# Fitting a nanobody to a helical face of an amidase

How do you get a grip on a surface whose nonpolar side chains are scattered among glutamines, glutamates and arginines? Covering the greasy parts can pay, but any polar group buried along the way needs a partner to replace the water it loses. That is the problem at this largely helical site on an N-acetylmuramoyl-L-alanine amidase from Rhodobacterales.

Target sequence (possibly one domain of the enzyme): MVVLHYTAMDSAEGARDWLCNPQAEVSAHYVLAEDGRLWQLVREADRAWHAGAGSWGACADVNSASVGIEIANTGYHPFPEPQISVLEQLLAGILQRWSIRPERVVGHSDTALGRKIDPGGRFDWRRLARRGLAVWPEGRAEPGDFYRDAVRFGYAPDAAEDDVLRAFRMRFRPWADGPLTDEDASLMAELAAKWPAPAATA

Starting nanobody (VHH): QVQLQESGGGLVQAGGSLRLSCKASGIIASEFSTTWYRQAPGKERELVALITTSGQTATVDSVKGRFTISRDNVQNTVYLEMNNLKPEDTAVYYCNALNIDSRKSYWGQGTQVTVSS

Folding the sequences together gives this model.
């Protein structure tokens, strides 16, 4: 799978330098600057320590099963066009090389519920989905059990319900607040029906 | 019949320069995103540089400031200009053309670059 991050830093060079520092105890496969410059810090076949603790579907070792992309952004402004244009090409290549389906492109917030918020509510997941690089629900499904459907889609089954709802909304409904609604449940039902996470295999 | 033909490789001394070409036939190169990869003996294939359909470029850190990717729409060719070559740049270089929307992908056969110390 692919896990998208933002750096939460003022500069892409600063983020690259931090991710190369052994004292940081973190790494990523790629750092992508706001102007489209790209650093590959770890080979795609090698493990990077970008996801920490978390899961997606049956995968509990996210670092070993994923490519991590750090997208330079403070979290307080939009992602500029040169950056997203390079990201789209990079993702398309990664998905093709590794036979990764679009539903396996997730945010760090999706795998690390209650702990991480990147790539944040300003990240344009719908743009990626229009190019088949991620998934986006159309909202045509009947509402179901939101949390059961969230587990089917890939969210951790033992996570706090509020953490699941917040992670879902950061990606799919960043404008929404308040308690769970039928619109949340309708979107999650569609996601679970169209793009369920694979069950664990023995 | 789609074909990508790499050329311009060879033997060069450290500090030297080469220009690789990826000539396309059967597709319009400007309708595809093009990526140069390289594979050293006993190593996995790695990304080197890319150019989008809109002409936005990126290079990996290890070749930053030394390699430049460009596209010539008249010649239907993508170039990789390699300057200040190092022994570590020794590899077979491949071009890949990918249509992001259709996911159609084509590979060249590769061209050998050997940098002597």
């Amino acid at each position: 799978m692919v896990v998208l991050h933002y750096t939460a830093m003022d500069s892409a060079e600063g983020a690259r330098d931090w991710l190369c520092n052994p004292q940081a105890e973190v790494s990523a496969h790629y750092v992508l600057a706001e102007d489209g410059r790209l650093w590959q810090l770890v080979r795609e076949a090698d493990r990077a320590w970008h996801a920490g603790a978390g899961s997606w579907g049956a995968c509990a070792d996210v670092n070993s099963a994923s490519v991590g992309i750090e997208i330079a952004n403070t979290g307080y402004h939009p992602f500029p066009e040169p950056q997203i244009s390079v990201l789209e090409q990079l993702l398309a290549g990664i998905l093709q090389r590794w036979s990764i389906r679009p539903e396996r492109v997730v945010g760090h917030s999706d795998t690390a519920l209650g702990r991480k918020i990147d790539p944040g509510g300003r990240f344009d997941w719908r743009r990626l989905a229009r190019r088949g690089l991620a998934v986006w629900p159309e909202g045509r499904a009947e509402p179901g059990d939101f949390y059961r459907d969230a587990v089917r889609f890939g969210y951790a089954p033992d996570a706090a319900e509020d953490d699941v709802l917040r992670a879902f909304r950061m990606r799919f409904r960043p404008w929404a607040d308040g308690p769970l609604t039928d619109e949340d449940a309708s979107l999650m039902a569609e996601l679970a029906a169209k793009w369920p996470a694979p069950a664990a295999t023995a | 019949q789609v074909q990508l033909q790499e050329s311009g490789g060879g033997l060069v001394q450290a500090g030297g320069s080469l220009r690789l070409s990826c000539k396309a036939s059967g597709i319009i190169a400007s309708e595809f995103s093009t990526t140069w990869y390289r594979q050293a003996p006993g190593k996995e294939r790695e990304l080197v540089a890319l150019i989008t359909t809109s002409g936005q470029t990126a290079t990996v850190d290890s070749v930053k400031g030394r390699f430049t990717i460009s596209r010539d729409n008249v010649q239907n060719t993508v170039y990789l200009e390699m300057n200040n070559l190092k022994p570590e740049d020794t590899a077979v270089y491949y071009c890949n053309a990918l249509n992001i929307d259709s996911r159609k992908s084509y590979w060249g056969q590769g061209t050998q670059v050997t940098v002597s110390s």

Every structure here is a model, and every gain, loss or neutral effect is a computational estimate rather than a measurement. Numbering runs sequentially along each chain, with no antibody scheme. All changes are in the nanobody, and each mutant is compared with the parent, meaning the best design so far.

## 1. Q56W/A58W

Both changes are in CDR2, where Gln56 rests against the target's Pro82 and Val86, and Ala58 also meets Val86. The double mutant is expected to be a weaker binder, and it is dropped.

The model cannot place it reliably on the target. Two indole rings may be too much bulk around one valine, though neither can be blamed individually.

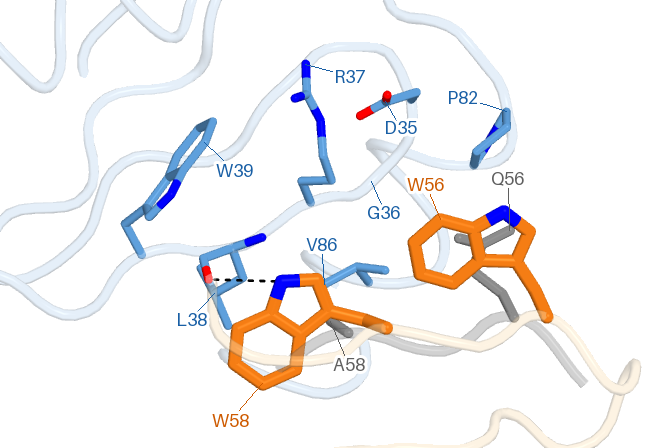
Q56W/A58W near the target's Pro82, Val86 and Asp35 to Trp39, with old side chains gray, new ones orange and target residues blue. Here and below, any dashes link polar atoms that lie close in one sampled model; a bond that most other predictions lack is treated as absent in the text.

## 2. L98T

Leu98, in CDR3, lies against the target's Ala92. Threonine here gives a predicted loss, so leucine stays.

No dependable binding arrangement emerges. Threonine is shorter and more polar, and probably covers the alanine's methyl group less well.

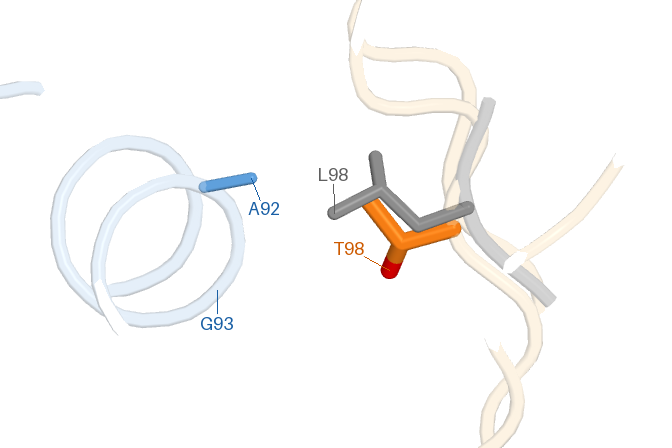
L98T beside the target's Ala92 and Gly93.

## 3. L98F/N99D

This mutant replaces the same leucine on Ala92, along with its CDR3 neighbor Asn99, which has no consistent contact with the target. The modelled interaction gets weaker, and neither change is kept.

The geometry of the complex is again uncertain. A rigid ring may fit worse than leucine, or the new negative charge may disturb the loop; the pair cannot separate these possibilities.

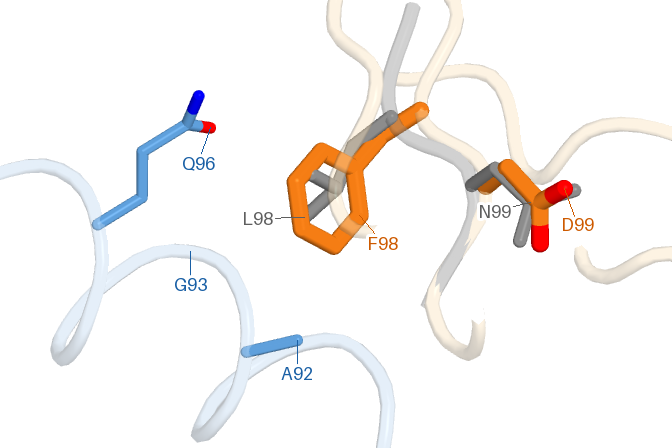
L98F/N99D with the target's Ala92, Gly93 and Gln96.

## 4. A58P

Ala58 in CDR2 sets its methyl group against the target's Val86. Proline is expected to hurt, and the parent stands.

The model finds no convincing placement for this mutant. Proline removes a backbone NH and restricts the chain's angles, so it may distort this stretch even though it is small and nonpolar.

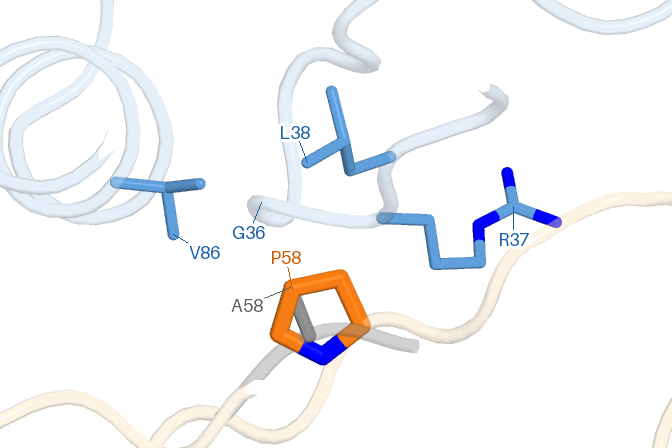
A58P near the target's Gly36, Arg37, Leu38 and Val86.

## 5. L50W

Leu50, at the start of CDR2, touches both Val86 and Gln89 on the target helix. With tryptophan, the nanobody is expected to be a weaker binder, so Leu50 is retained.

Its position on the target becomes unreliable. My inference is that leucine already fills the available space and an indole crowds the helix.

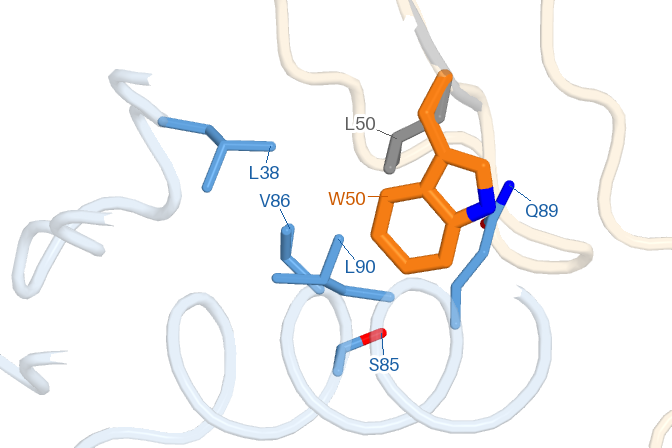
L50W laid onto the parent's pose, with the target's Leu38, Val86, Gln89 and Leu90.

## 6. Q56H

Here Gln56, which contacts the target's Pro82 and Val86, is changed on its own. The result is a predicted gain, and this mutant becomes the parent.

His56 keeps the Pro82 contact and now leans on Ser85 instead of Val86. Nearby, the nanobody's Thr52 and Ser54 gain hydrogen bonds to Ser85, and Thr52 picks up Val86. A compact, polar ring seems to let CDR2 settle against the helix, so the benefit may come partly through its neighbors.

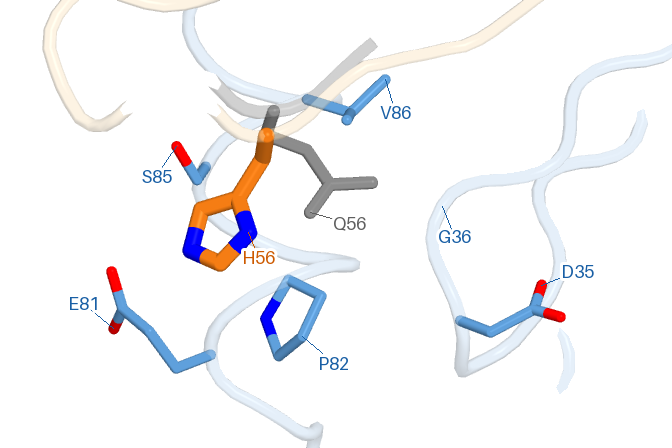
Q56H with the target's Glu81, Pro82, Ser85 and Val86.

## 7. L98W

Back in CDR3, tryptophan replaces the leucine that covers the target's Ala92. The predicted loss is large, and the His56 parent remains.

The model offers no trustworthy complex. With threonine and the phenylalanine-containing pair also faring worse, this spot appears to need a medium-sized aliphatic side chain. Ala92 and the adjacent target residue Gly93 probably let the loop approach so closely that a large ring has nowhere to go.

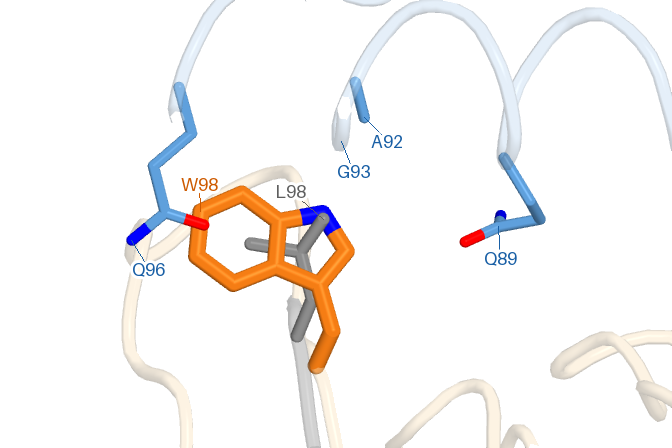
L98W among the target's Gln89, Ala92, Gly93 and Gln96.

## 8. T52Y

Thr52 in CDR2 hydrogen-bonds to the target's Ser85, sits against Ser85, Val86 and Gln89, and has a backbone hydrogen bond to Gln89. With tyrosine the modelled interaction gets much weaker, so threonine stays.

No well-defined pose is found. Tyrosine also carries a hydroxyl, but at the far end of a ring, where it probably cannot do the same job in such close quarters.

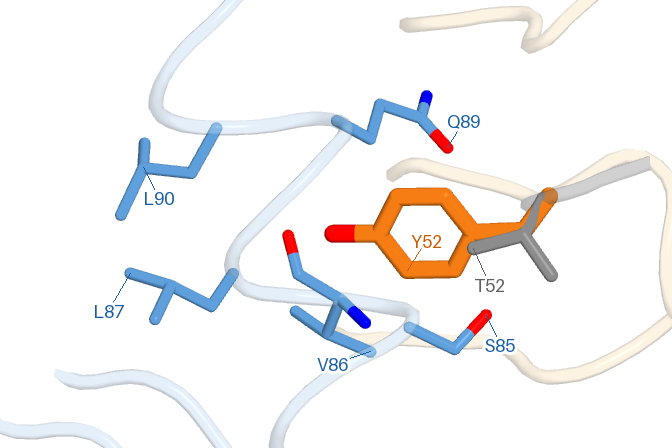
T52Y laid onto the parent's pose, with the target's Ser85, Val86, Gln89 and Leu90.

## 9. K104G

Lys104 belongs to CDR3 but makes no lasting contact with the target. Glycine leaves predicted binding essentially unchanged and is not adopted.

Gly104 makes no lasting contact either. Neither the charge nor the length of this side chain seems to matter much to the interface.

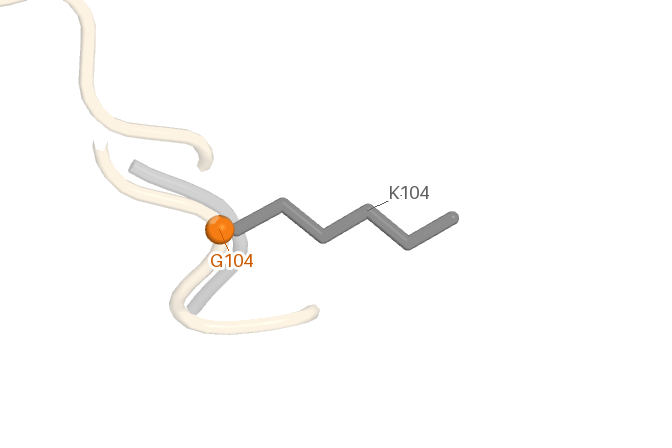
K104G, with no target residue close enough to be drawn.

## 10. S33A/T59I

Ser33 in CDR1 touches the target's Gln89 and hydrogen-bonds to it, while Thr59 in CDR2 only grazes Leu38. Together the changes are expected to help, and both go into the new parent.

Ala33 still contacts Gln89, without the hydrogen bond. Ile59 brushes the target's Gly36, Arg37 and Leu38, and the nanobody's Ser105 gains a contact with Gln96. The serine's hydrogen bond looks dispensable, but the credit cannot be assigned to either change alone.

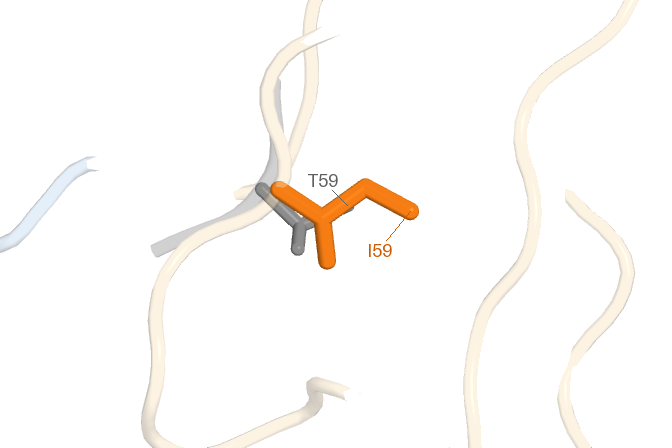
The T59I change of this pair, with no target residue close enough to be drawn.

## 11. A33G

The newly introduced Ala33 holds its methyl group against the target's Gln89. Removing that methyl is expected to make a much stronger binder, and Gly33 is carried forward.

Glycine itself hardly reaches Gln89, but the surrounding contacts rearrange. The nanobody's Thr35 and the backbone of Thr34 lose their hydrogen bonds to Gln89, and the backbone of Leu98 gains one. His56 now hydrogen-bonds to the target's Ser85 and Ser105 to its Gln96, while Thr52 loses its packing against Ser85.

The likely reason is that glycine makes room, or frees the backbone, so that Gln89 and the loops fit together differently. A residue can touch the target and still be in the way.

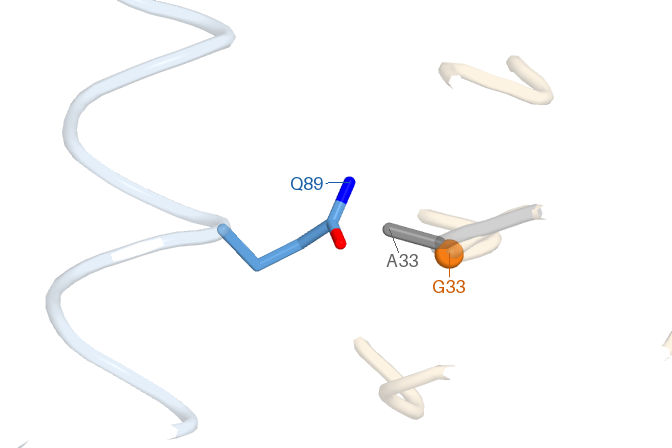
A33G next to the target's Gln89.

## 12. I100S

Ile100 in CDR3 nestles among the target's Glu88, Gln89, Ala92, Arg131 and Leu133. Serine brings a large predicted loss and is rejected.

Ser100 makes a hydrogen bond to Arg131, but the packing is gone, as is the bond from the nanobody's Ser105 to Gln96. An exposed hydrogen bond is probably poor compensation for uncovering Ala92, Leu133 and the carbon stems of the polar residues around them.

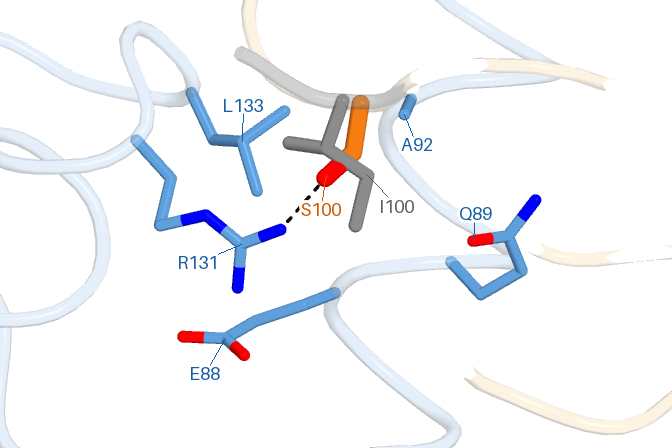
I100S amid the target's Glu88, Gln89, Ala92, Arg131 and Leu133.

## 13. I59Y/R103V

Ile59 in CDR2 now shares a backbone-to-backbone hydrogen bond with the target's Leu38. Arg103 in CDR3 hydrogen-bonds to the backbone of the target's Arg131 and Gly132, and through its own backbone to Gln96. The modelled interaction stays about the same, so the parent is kept.

Tyr59 preserves the Leu38 bond, which needs no particular side chain. Val103 gives up the arginine's hydrogen bonds and merely skims Gln96. Those bonds may be worth little, or the two changes may offset each other.

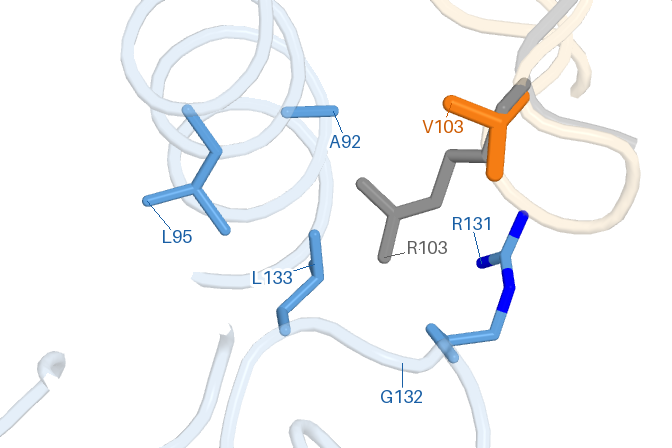
The R103V change of this pair, near the target's Leu95, Arg131, Gly132 and Leu133.

## 14. T57N

Thr57 in CDR2 makes only glancing contact with the target's Asp35, Gly36 and Val86. Asparagine is predicted to be neutral, and threonine stays.

Asn57 touches the same residues just as lightly. Exchanging small polar side chains at this fringe apparently adds nothing and costs nothing.

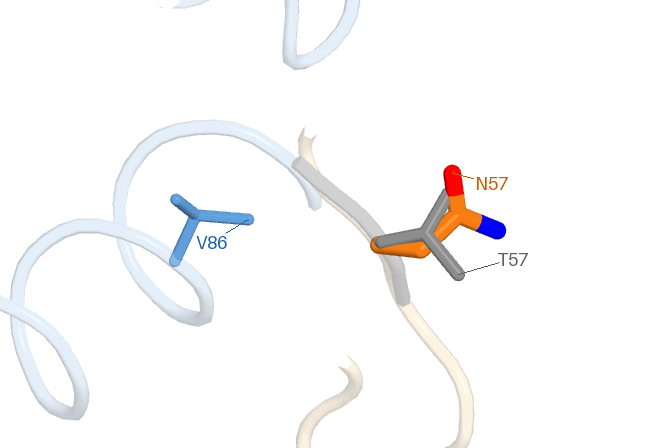
T57N near the target's Val86.

## 15. I100F

This time an aromatic ring replaces Ile100 in its niche among the target's Glu88, Gln89, Ala92, Arg131 and Leu133. The change is expected to hurt badly and is discarded.

Phe100 keeps these contacts except the one with Leu133. Gln89 loses its hydrogen bond to the backbone of the nanobody's Leu98, and bonds instead to Thr35 and the backbones of Thr34 and Ile51. Arg103 also loses its bond to the target's Arg131 backbone.

This partly reverses the rearrangement seen with A33G, suggesting that the ring nudges CDR3 out of place. Taken with the serine result, it implies that this position needs the right shape as well as hydrophobicity.

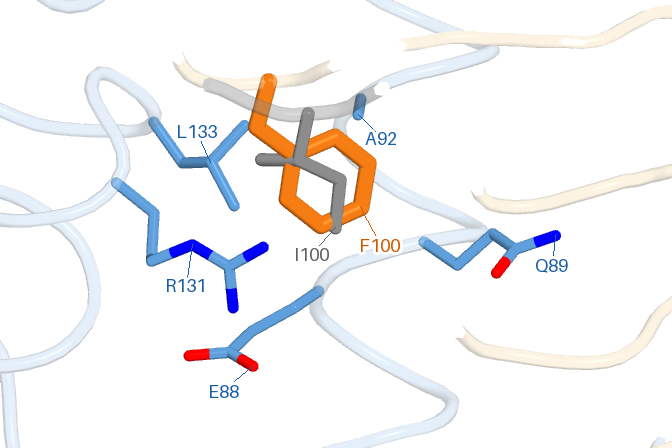
I100F amid the target's Glu88, Gln89, Ala92, Arg131 and Leu133.

## What this target wants from a binder

The best design is mutant 11, carrying S33G/Q56H/T59I. It is expected to be a much stronger binder than the starting nanobody, and its interface is modelled with confidence.

Final sequence: QVQLQESGGGLVQAGGSLRLSCKASGIIASEFGTTWYRQAPGKERELVALITTSGHTAIVDSVKGRFTISRDNVQNTVYLEMNNLKPEDTAVYYCNALNIDSRKSYWGQGTQVTVSS

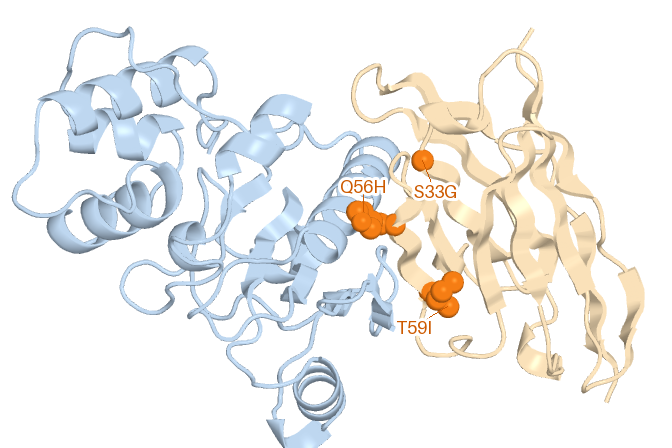
The final complex, with the target pale blue, the nanobody pale orange and side chains that differ from the start as orange spheres.

The predictions favor a close fit along the target helix from Glu81 to Arg97. On the nanobody, that means medium aliphatic side chains: Leu50 against Val86 and Gln89, Leu98 over Ala92, and Ile100 reaching Leu133. They also favor compact polar residues at Ser85, namely His56 and Thr52, supported by Ser54. Position 33 does best with glycine, leaving room beside Gln89, and position 58 with its original alanine.

At the edges, the nanobody's Asp61 and Asp101 form salt bridges with the target's Arg16 and Arg131, and its Tyr37 and Ser105 hydrogen-bond to Arg97 and Gln96. None of these nanobody residues is varied, so their individual worth is unknown. Positions 57 and 104 tolerate the changes tried, as do 59 and 103 when changed together.

What the predictions disfavor is large aromatics at 50, 52, 98 and 100, paired tryptophans at 56 and 58, proline at 58, and small polar replacements for Leu98 or Ile100.